# Designing a minibinder for a GAF domain-containing protein

An arginine stands out in this site on a GAF domain-containing protein from Bacillales: the starting binder, a miniprotein of 66 residues, meets it with backbone hydrogen bonds from a helix and the loop that follows. All structures and outcomes here are computed rather than measured, and real binding may differ.

Target sequence: MKNQPIYNYQREMDKLRTRFHFDFVSMALVQPAEDRFVLTWQYASGNINERYKRIVLHSGKGIAGMVFKTGKPMLIPNVNADIESRDLYNYPIIVAEQLKSLGAIPLWEGTRVMGVLLVGYRKENMLDHKAFASFQEGIGTEFGAFYAKEVSRP

Starting binder: EMTVEELFRELRRLVRRFMETGDRSLLPQILRVSDRLDELEGAEYAFAYVLKDGDGEEIVVFVPAD

Here is the predicted structure of the unmutated complex.
Amino acid sequence: MKNQPIYNYQREMDKLRTRFHFDFVSMALVQPAEDRFVLTWQYASGNINERYKRIVLHSGKGIAGMVFKTGKPMLIPNVNADIESRDLYNYPIIVAEQLKSLGAIPLWEGTRVMGVLLVGYRKENMLDHKAFASFQEGIGTEFGAFYAKEVSRP
Amino acid sequence: EMTVEELFRELRRLVRRFMETGDRSLLPQILRVSDRLDELEGAEYAFAYVLKDGDGEEIVVFVPAD
């Protein structure tokens, strides 16, 4: 009988939060639903309540759905400046966790996005372009069972 | 007792009415329904309303996909 490696995503969320001084870190995973996939936030560190657990997003919806659809990182350095108040309706994680600055990256399994890693602050402009680039370099190419960078096709 | 679906229907109705009228007397019931949904297994969220009362306090409520 073969033991599988156990990767503790909750511990890794806590480590990322400490290392980079984030207020909030969370990981969404792609899960099957009836006629398509959905993304749900499975791990979190620094959450201020349990509402993140109830968020269910389709491709193109919310932060996780947009990163899943595009395969591209997202960066919002200043929520108050970059998102109109009425448009916050579309971003339940931002509202639930009171984020003011955030970024999210795709997590790859082969050539498919199978997760999304979100990091953020409750103060504006804490995650600017330079800080986000440093985070992406610091996390490297692997995150548990995923790659934090798209695998190039030959 | 109301189901998750019935509670969300009521919440959407109350929120819509609040947004249309500004009637602050709706806020206690909005909060009660929202709080009940937070307690129920099976209540899932896709969107968030950020509502402001007359004092500028923010009230957030979460609703599912349509």
């Amino acid at each position: 009988m073969k033991n599988q490696p156990i990767y503790n995503y909750q511990r890794e969320m806590d480590k990322l939060r400490t290392r980079f001084h984030f207020d909030f870190v969370s990981m969404a995973l792609v899960q099957p639903a009836e006629d398509r996939f959905v993304l749900t936030w499975q791990y979190a560190s620094g959450n201020i309540n349990e509402r993140y657990k109830r968020i269910v997003l389709h491709s193109g919806k919310g932060i996780a759905g947009m990163v899943f659809k595009t395969g591209k990182p997202m960066l919002i350095p200043n929520v108050n400046a970059d998102i109109e108040s009425r448009d916050l309706y579309n971003y339940p994680i931002i509202v639930a966790e009171q984020l003011k600055s955030l970024g999210a990256i795709p997590l790859w399994e082969g050539t498919r996005v199978m997760g999304v890693l979100l990091v953020g602050y409750r103060k504006e402009n804490m995650l600017d372009h330079k800080a986000f680039a440093s985070f992406q370099e610091g996390i490297g190419t692997e995150f548990g069972a995923f790659y934090a960078k798209e695998v190039s096709r030959p | 007792e109301m189901t998750v679906e019935e509670l969300f229907r009521e919440l959407r109705r109350l929120v819509r009415r609040f947004m249309e009228t500004g009637d602050r007397s709706l806020l206690p019931q909005i909060l009660r329904v929202s709080d009940r949904l937070d307690e129920l297994e099976g209540a899932e969220y896709a969107f968030a309303y950020v509502l402001k009362d007359g004092d500028g306090e923010e009230i957030v409520v979460f609703v599912p996909a349509d």

That arginine is target R54, and the backbone groups belong to binder D38, L40 and A43. Binder D38 also forms a salt bridge with target R51, while binder Y45 lies against target R51, R54 and I55. The binder's two strands cover target Y89, P92, V95 and A96. Every change below is made in the binder.

1. Can F to G at position 47, with A to E at position 65, be regarded as beneficial for engaging the target? Yes, the pair is predicted to be beneficial. In the binder's first strand, F47 rests on target Y89, whereas glycine only grazes Y89 and P92, and binder V63 now settles against Y89. Removing the ring may let the strands sit closer. Meanwhile, binder A65 has no lasting partner, but E65 hydrogen bonds to target H58. Either change could supply the gain, and both are carried forward.

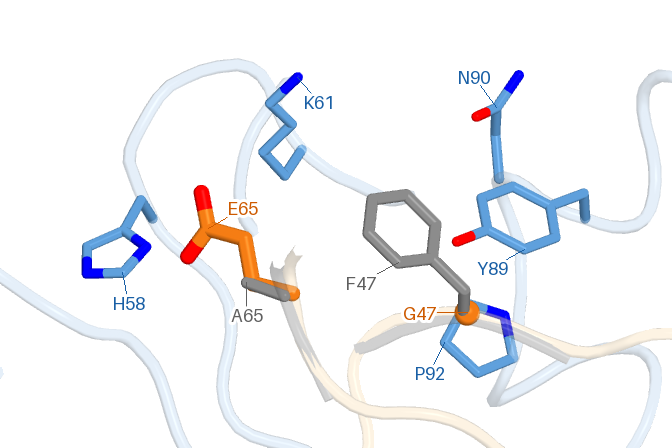
F to G at position 47 and A to E at position 65 are shown near target H58, Y89 and P92, with old side chains gray, new ones orange and target residues blue. These views use one predicted model apiece and draw its polar contacts as dashes; a bond that most other predictions lack is treated as absent in the text.

2. In which direction do D to E at position 38 and E to P at position 41 push binding? Upward, in the prediction. On the binder's second helix, E38 keeps the salt bridge to target R51 and the backbone bond to target R54. Position 41 only brushes R54 before and after, and binder L37 loses a backbone bond to it. The contacts do not explain the gain, though a longer acid might reach more comfortably and proline might steady the loop. Both changes join the best design so far.

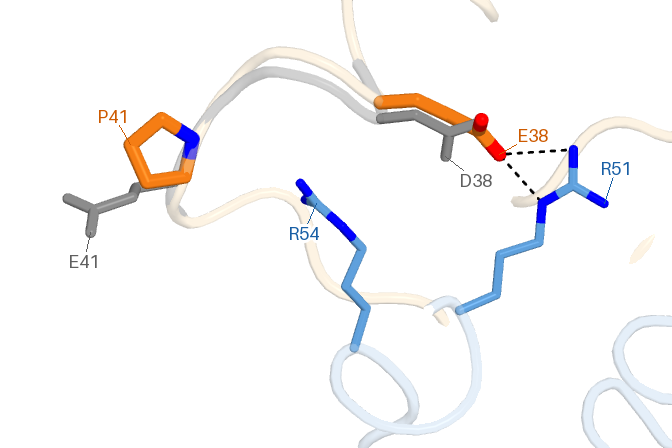
D to E at position 38 and E to P at position 41 appear beside target R51 and R54.

3. With I to L at position 59 and P to S at position 64, does the binder become less sticky toward the target? Yes, it is predicted to be far less sticky, and it can no longer be placed reliably. Beforehand, binder I59 in the second strand has no stable target contact, and loop residue P64 only skims target Y89. So little contact suggests an indirect cause, perhaps in the binder's own shape. Neither change is kept.

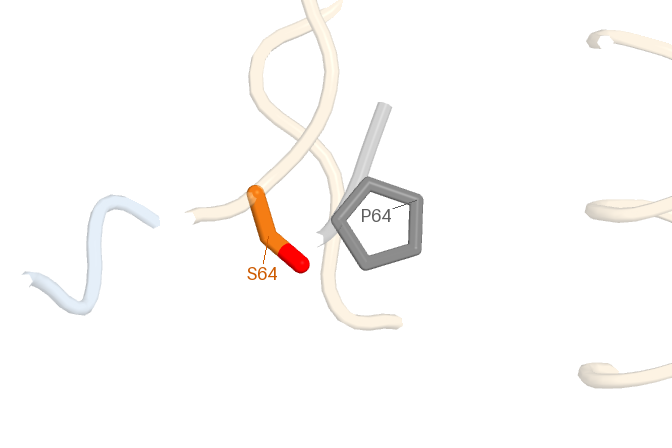
P to S at position 64 is shown with the variant laid over the earlier pose.

4. What is the verdict on A to I at position 48 with D to Y at position 66: tighter, looser or the same? Much looser, by prediction, so both are dropped. Binder A48 bonds backbone to backbone with target Y89 and tucks its methyl group against target P92 and V95, while terminal D66 hardly reaches Y89. The variant has no dependable pose to inspect, but a branched isoleucine may be too large where the backbones come so close.

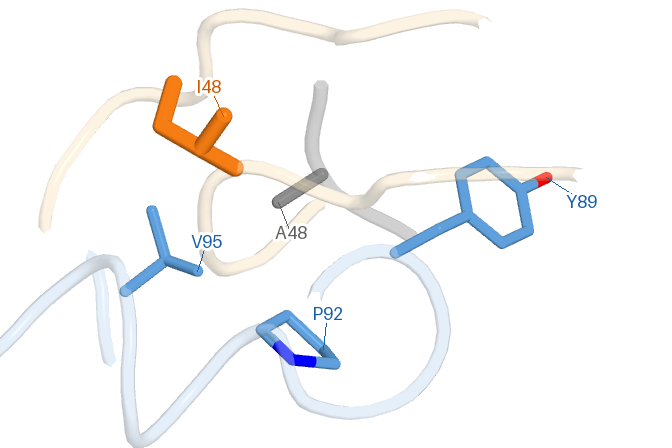
A to I at position 48 is overlaid on the earlier pose near target Y89, P92 and V95.

5. Is the interaction likely to be reinforced by E to T at position 44 and V to P at position 60? No, it is expected to stay about as it is. Threonine in the binder's loop leans on target V56 just as glutamate does, so that contact seems not to need a charge. In the second strand, V60 sits against target V95, whereas proline only grazes V95 and R51, at no evident net cost. The best design so far is unchanged.

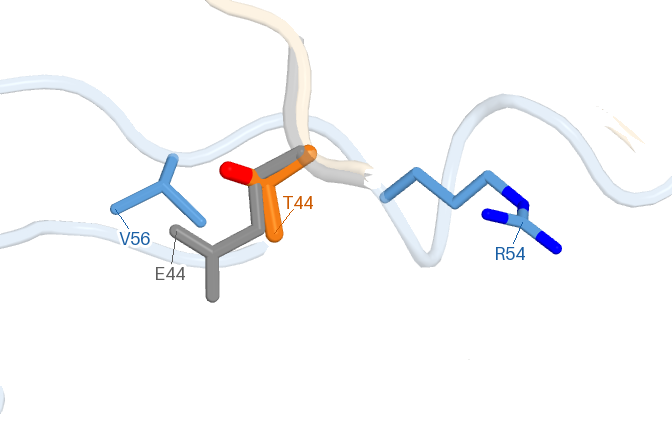
E to T at position 44 is shown with target R54 and V56.

6. Can E to N at position 57 and D to E at position 66 be counted as beneficial? No, they are predicted to be inconsequential. Binder position 57, in the second strand, has no lasting target contact with either side chain, and either acid at position 66 merely brushes target Y89. Swapping polar residues at the margins plausibly gives the target little new to recognize. Neither is adopted.

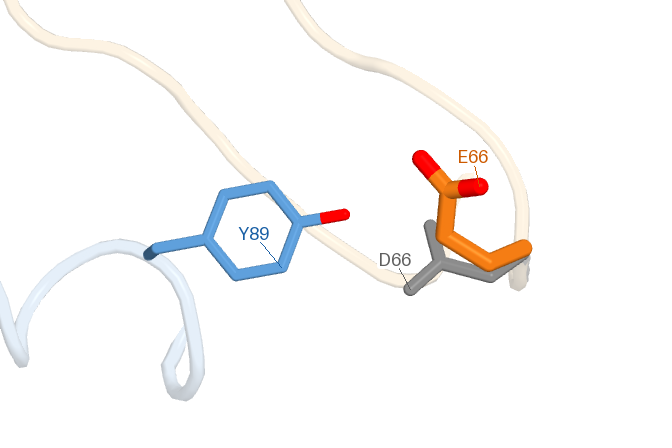
D to E at position 66 is shown with target Y89.

7. Which way do G to A at position 47 and E to P at position 65 move binding? Sharply downward, as modelled, and both are set aside. Alanine presses on target Y89 where glycine hardly meets it, and binder V63 loses its hold on that ring. Proline also gives up the hydrogen bond from binder E65 to target H58. Even a methyl group at 47 may obstruct the fit, though its effect cannot be separated from the proline's.

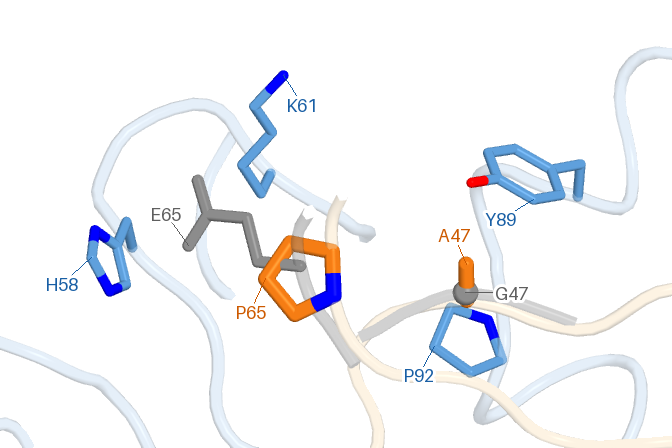
G to A at position 47 and E to P at position 65 appear with target H58, K61, Y89 and P92.

8. Do E to R at position 38 and V to L at position 50 make the binder less sticky? Yes, far less sticky in the prediction, with no trustworthy bound arrangement. Binder E38 pairs with target R51, so arginine would replace an attraction with neighbouring positive charges. Binder V50, in the first strand, rests on target V95, where a longer leucine might crowd the fit. Either could be responsible, and neither is retained.

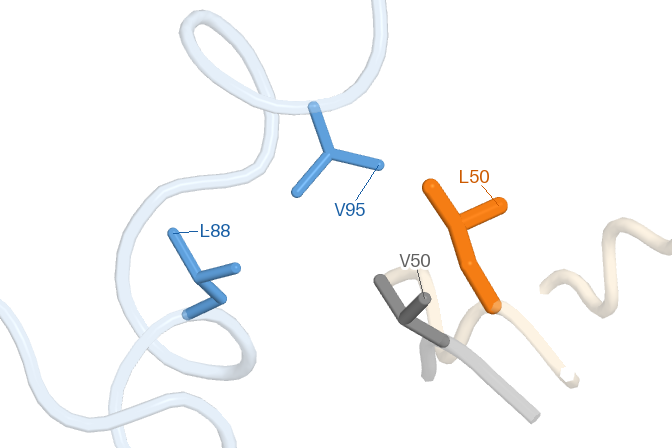
V to L at position 50 is superimposed on the earlier pose beside target L88 and V95.

9. Is binding tighter, looser or the same with L to Y at position 40 and G to L at position 47? It is computed to be much looser. Binder loop position 40 keeps its backbone bond to target R54, while leucine at 47 turns a faint touch on target Y89 into full contact. New polar links appear, including a salt bridge from binder E38 to R54. However, binder A43 loses its bond to R54, binder Y45 its packing against target R51, and binder F62 its contact with target V95. The added bulk seems to unsettle the wider interface, and the pair is discarded.

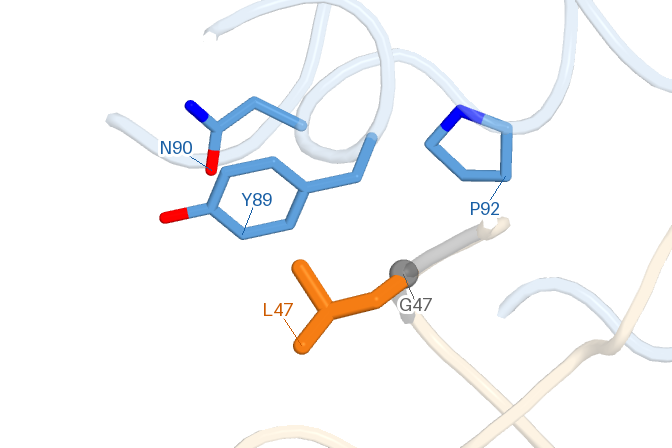
G to L at position 47 is shown near target Y89, N90 and P92.

10. Are L to E at position 37 and Y to Q at position 45 likely to reinforce the interaction? No, they are predicted to undermine it severely, leaving the binder's placement uncertain. Binder L37, in the second helix, only skims target R54. Binder Y45, by contrast, spreads over target R51, R54 and I55 and pairs its backbone with those of R54 and V56. Glutamine probably cannot replace that broad aromatic surface, although the new acid may also disturb the helix. Both are rejected.

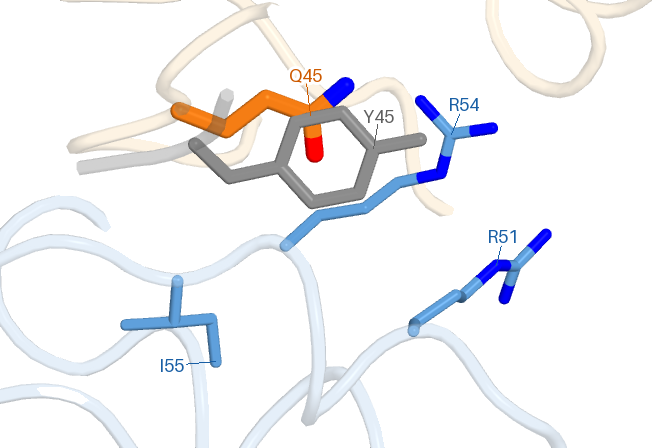
Y to Q at position 45 is laid over the earlier pose with target R51, R54 and I55.

11. Can P to G at position 64 and E to G at position 65 be considered beneficial? No, they are predicted to be detrimental and are not kept. Binder position 64 still grazes target Y89, but the hydrogen bond from position 65 to target H58 disappears. That loss, or a floppier tail of adjacent glycines, may outweigh the backbone bond that binder L37 gains to target R54.

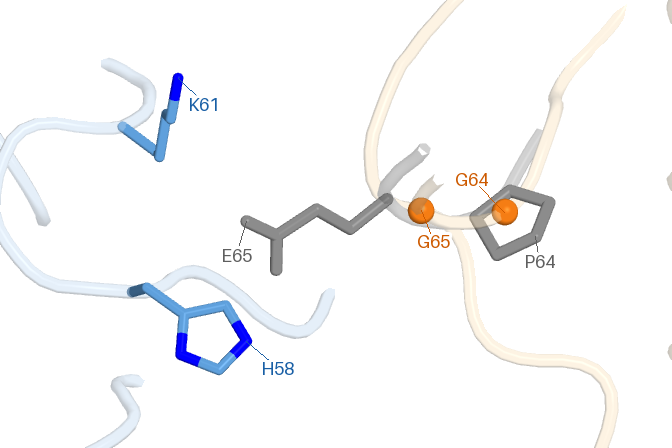
P to G at position 64 and E to G at position 65 are shown near target H58 and K61.

12. Where do R to Y at position 12 and G to A at position 42 push binding? Steeply downward, in the model. Position 12 in the binder's first helix scarcely meets target Y89 in either form, and loop position 42 has no settled contact before or after. The contacts offer no explanation, though the loop may need a backbone bend that glycine makes more easily. The best design so far stands.

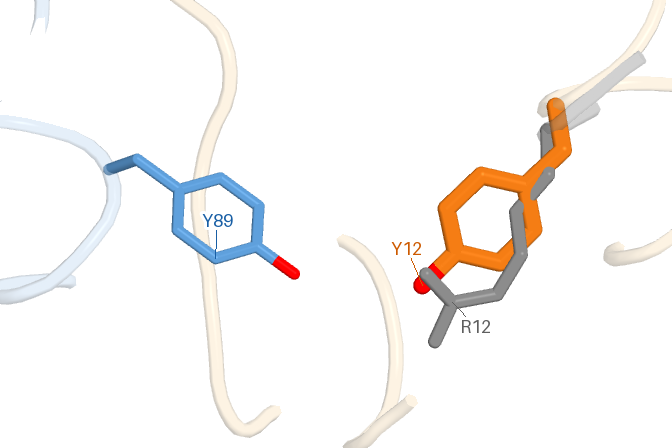
R to Y at position 12 appears with target Y89.

13. With A to T at position 43 and P to R at position 64, does the binder lose stickiness? Yes, it is expected to lose a great deal. The backbone bond from binder A43 to target R54 gives way to a bond from threonine's side chain, position 64 loses its light touch on target Y89, and the binder shifts on the target. Either change could reshape its loop enough to cause that movement. Neither goes forward.

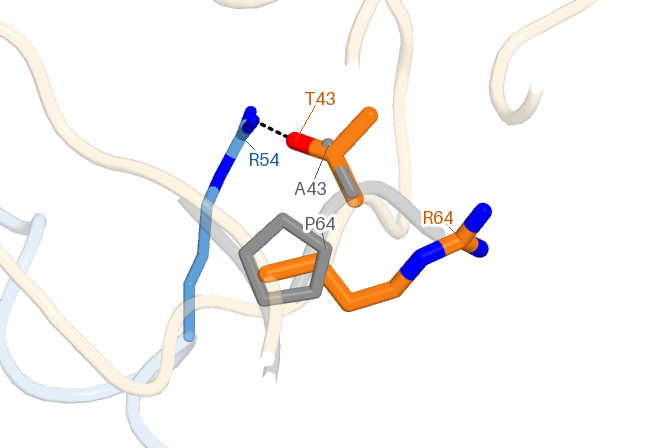
A to T at position 43 and P to R at position 64 are shown with target R54.

14. Do L to R at position 40 and E to T at position 44 give tighter, looser or unchanged binding? Looser, by prediction, so both are left behind. Binder position 40 keeps its backbone bond to target R54, position 44 still leans on target V56, and binder L37 adds a backbone bond to R54. No lost contact explains the decline. Since threonine at 44 is tolerated in trial 5, suspicion falls on position 40, where leucine may help support the loop.

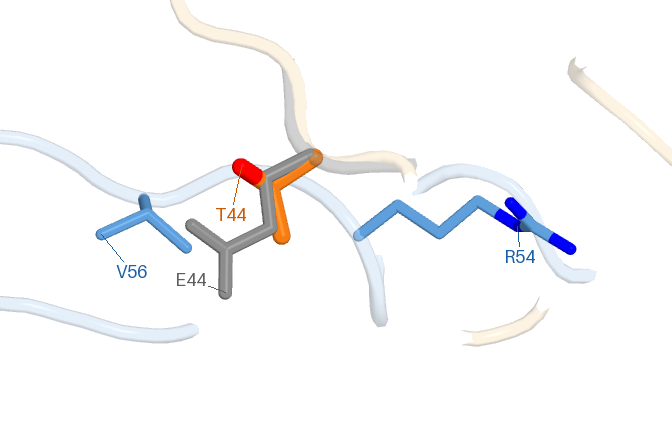
E to T at position 44 appears beside target R54 and V56.

15. Is reinforcement likely from L to R at position 40 with G to S at position 54? No, the modelled interaction is undermined, and the pair is dropped. Binder position 54 lies in a loop with no regular target contact either way. Position 40 again keeps its backbone bond to target R54, and binder L37 gains one. A similar decline with a different companion points toward R40, whose charge may also suit an arginine-rich site poorly.

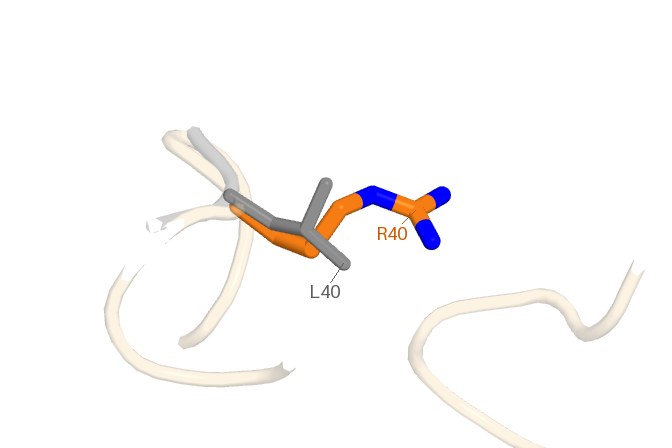
L to R at position 40 is shown in close-up.

16. Can L to R at position 40 with F to W at position 62 be regarded as beneficial? No, the prediction is strongly detrimental. The backbone bond from position 40 to target R54 persists, and tryptophan in the second strand covers target R51, P92, V95 and A96 as phenylalanine does. Binder E65 gains packing against target H58 and K61, but binder Y45 leaves target I55 and binder A48 leaves target P92. The fall exceeds those in the other R40 trials, suggesting that the larger ring displaces its neighbours. Neither change stays.

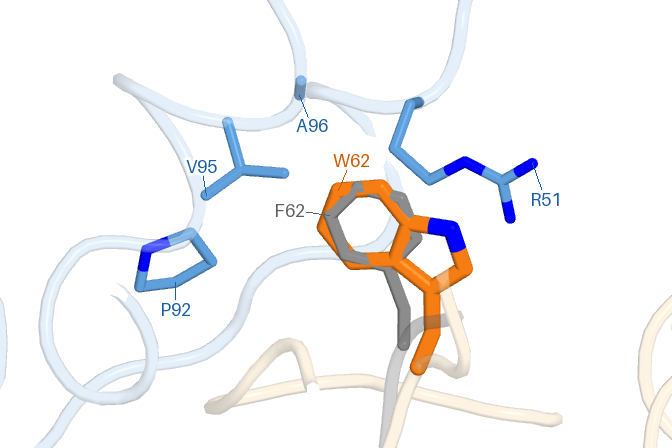
F to W at position 62 is shown among target R51, P92, V95 and A96.

17. In which direction do E to S at position 38 and Y to A at position 45 send binding? Far downward, as computed, with no convincing pose, and both are discarded. Serine lacks the charge with which binder E38 holds target R51, and alanine lacks the ring that binder Y45 lays across target R51, R54 and I55. The result agrees with trials 8 and 10, though none of them isolates either position.

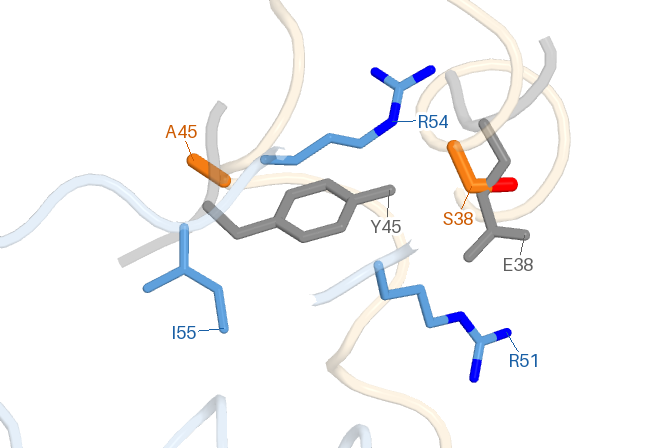
E to S at position 38 and Y to A at position 45 are overlaid on the earlier pose near target R51, R54 and I55.

18. Does the binder become less sticky with R to M at position 12 and V to Y at position 63? Yes, it is predicted to be much less sticky, and its bound position becomes unclear. Binder R12 only brushes target Y89, while V63 in the second strand sits against it. Tyrosine may be too bulky there, but both trials that replace R12 fare badly, so that loss may matter too. Neither change is taken up.

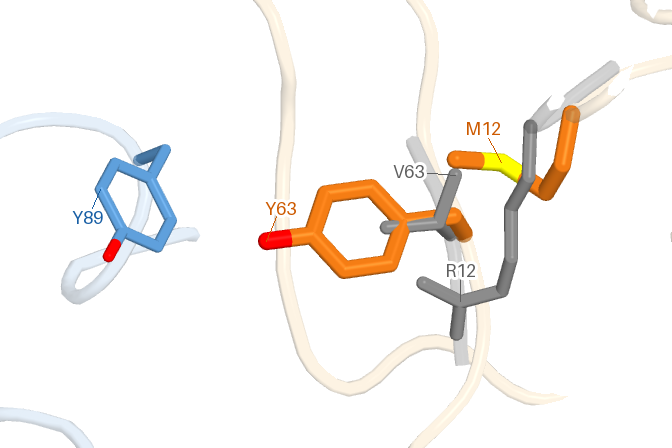
R to M at position 12 and V to Y at position 63 are superimposed on the earlier pose beside target Y89.

The best design overall comes from trial 2 and carries D to E at position 38, E to P at position 41, F to G at position 47 and A to E at position 65. It is predicted to be far better than the start, with a confidently modelled interface.

Final binder: EMTVEELFRELRRLVRRFMETGDRSLLPQILRVSDRLEELPGAEYAGAYVLKDGDGEEIVVFVPED

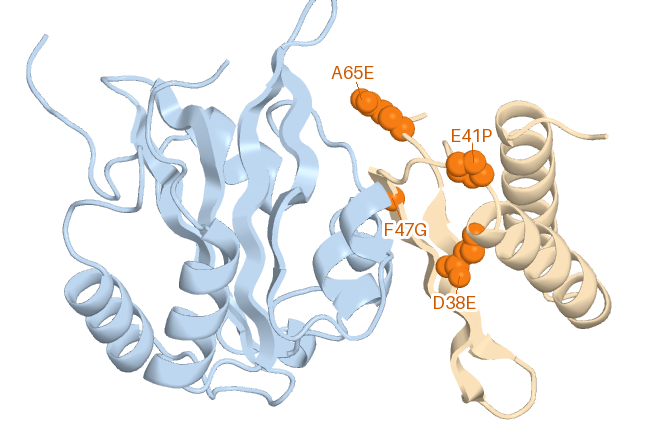
The whole final complex is shown with the target pale blue, the binder pale orange and the side chains that differ from the start as orange spheres.

Because the changes come in pairs, the preferences at single positions are inferences. Around target R51 and R54, the predictions favor an acid at binder position 38, an aromatic ring at 45, and a loop that offers backbone hydrogen bonds while retaining L40, P41, G42 and A43. Over target Y89, P92, V95 and A96, they favor a close, mostly nonpolar fit: glycine at binder position 47, alanine at 48, valine at 50 and 63, and phenylalanine at 62. In the binder's tail, they favor proline at 64 and a glutamate at 65 that can reach target H58.

Binder positions 44, 57, 60 and 66 appear to tolerate some variation. The predictions argue against positive charge at 38 or 40, losing the ring at 45, any side chain at 47, and extra bulk where the strands already meet the target.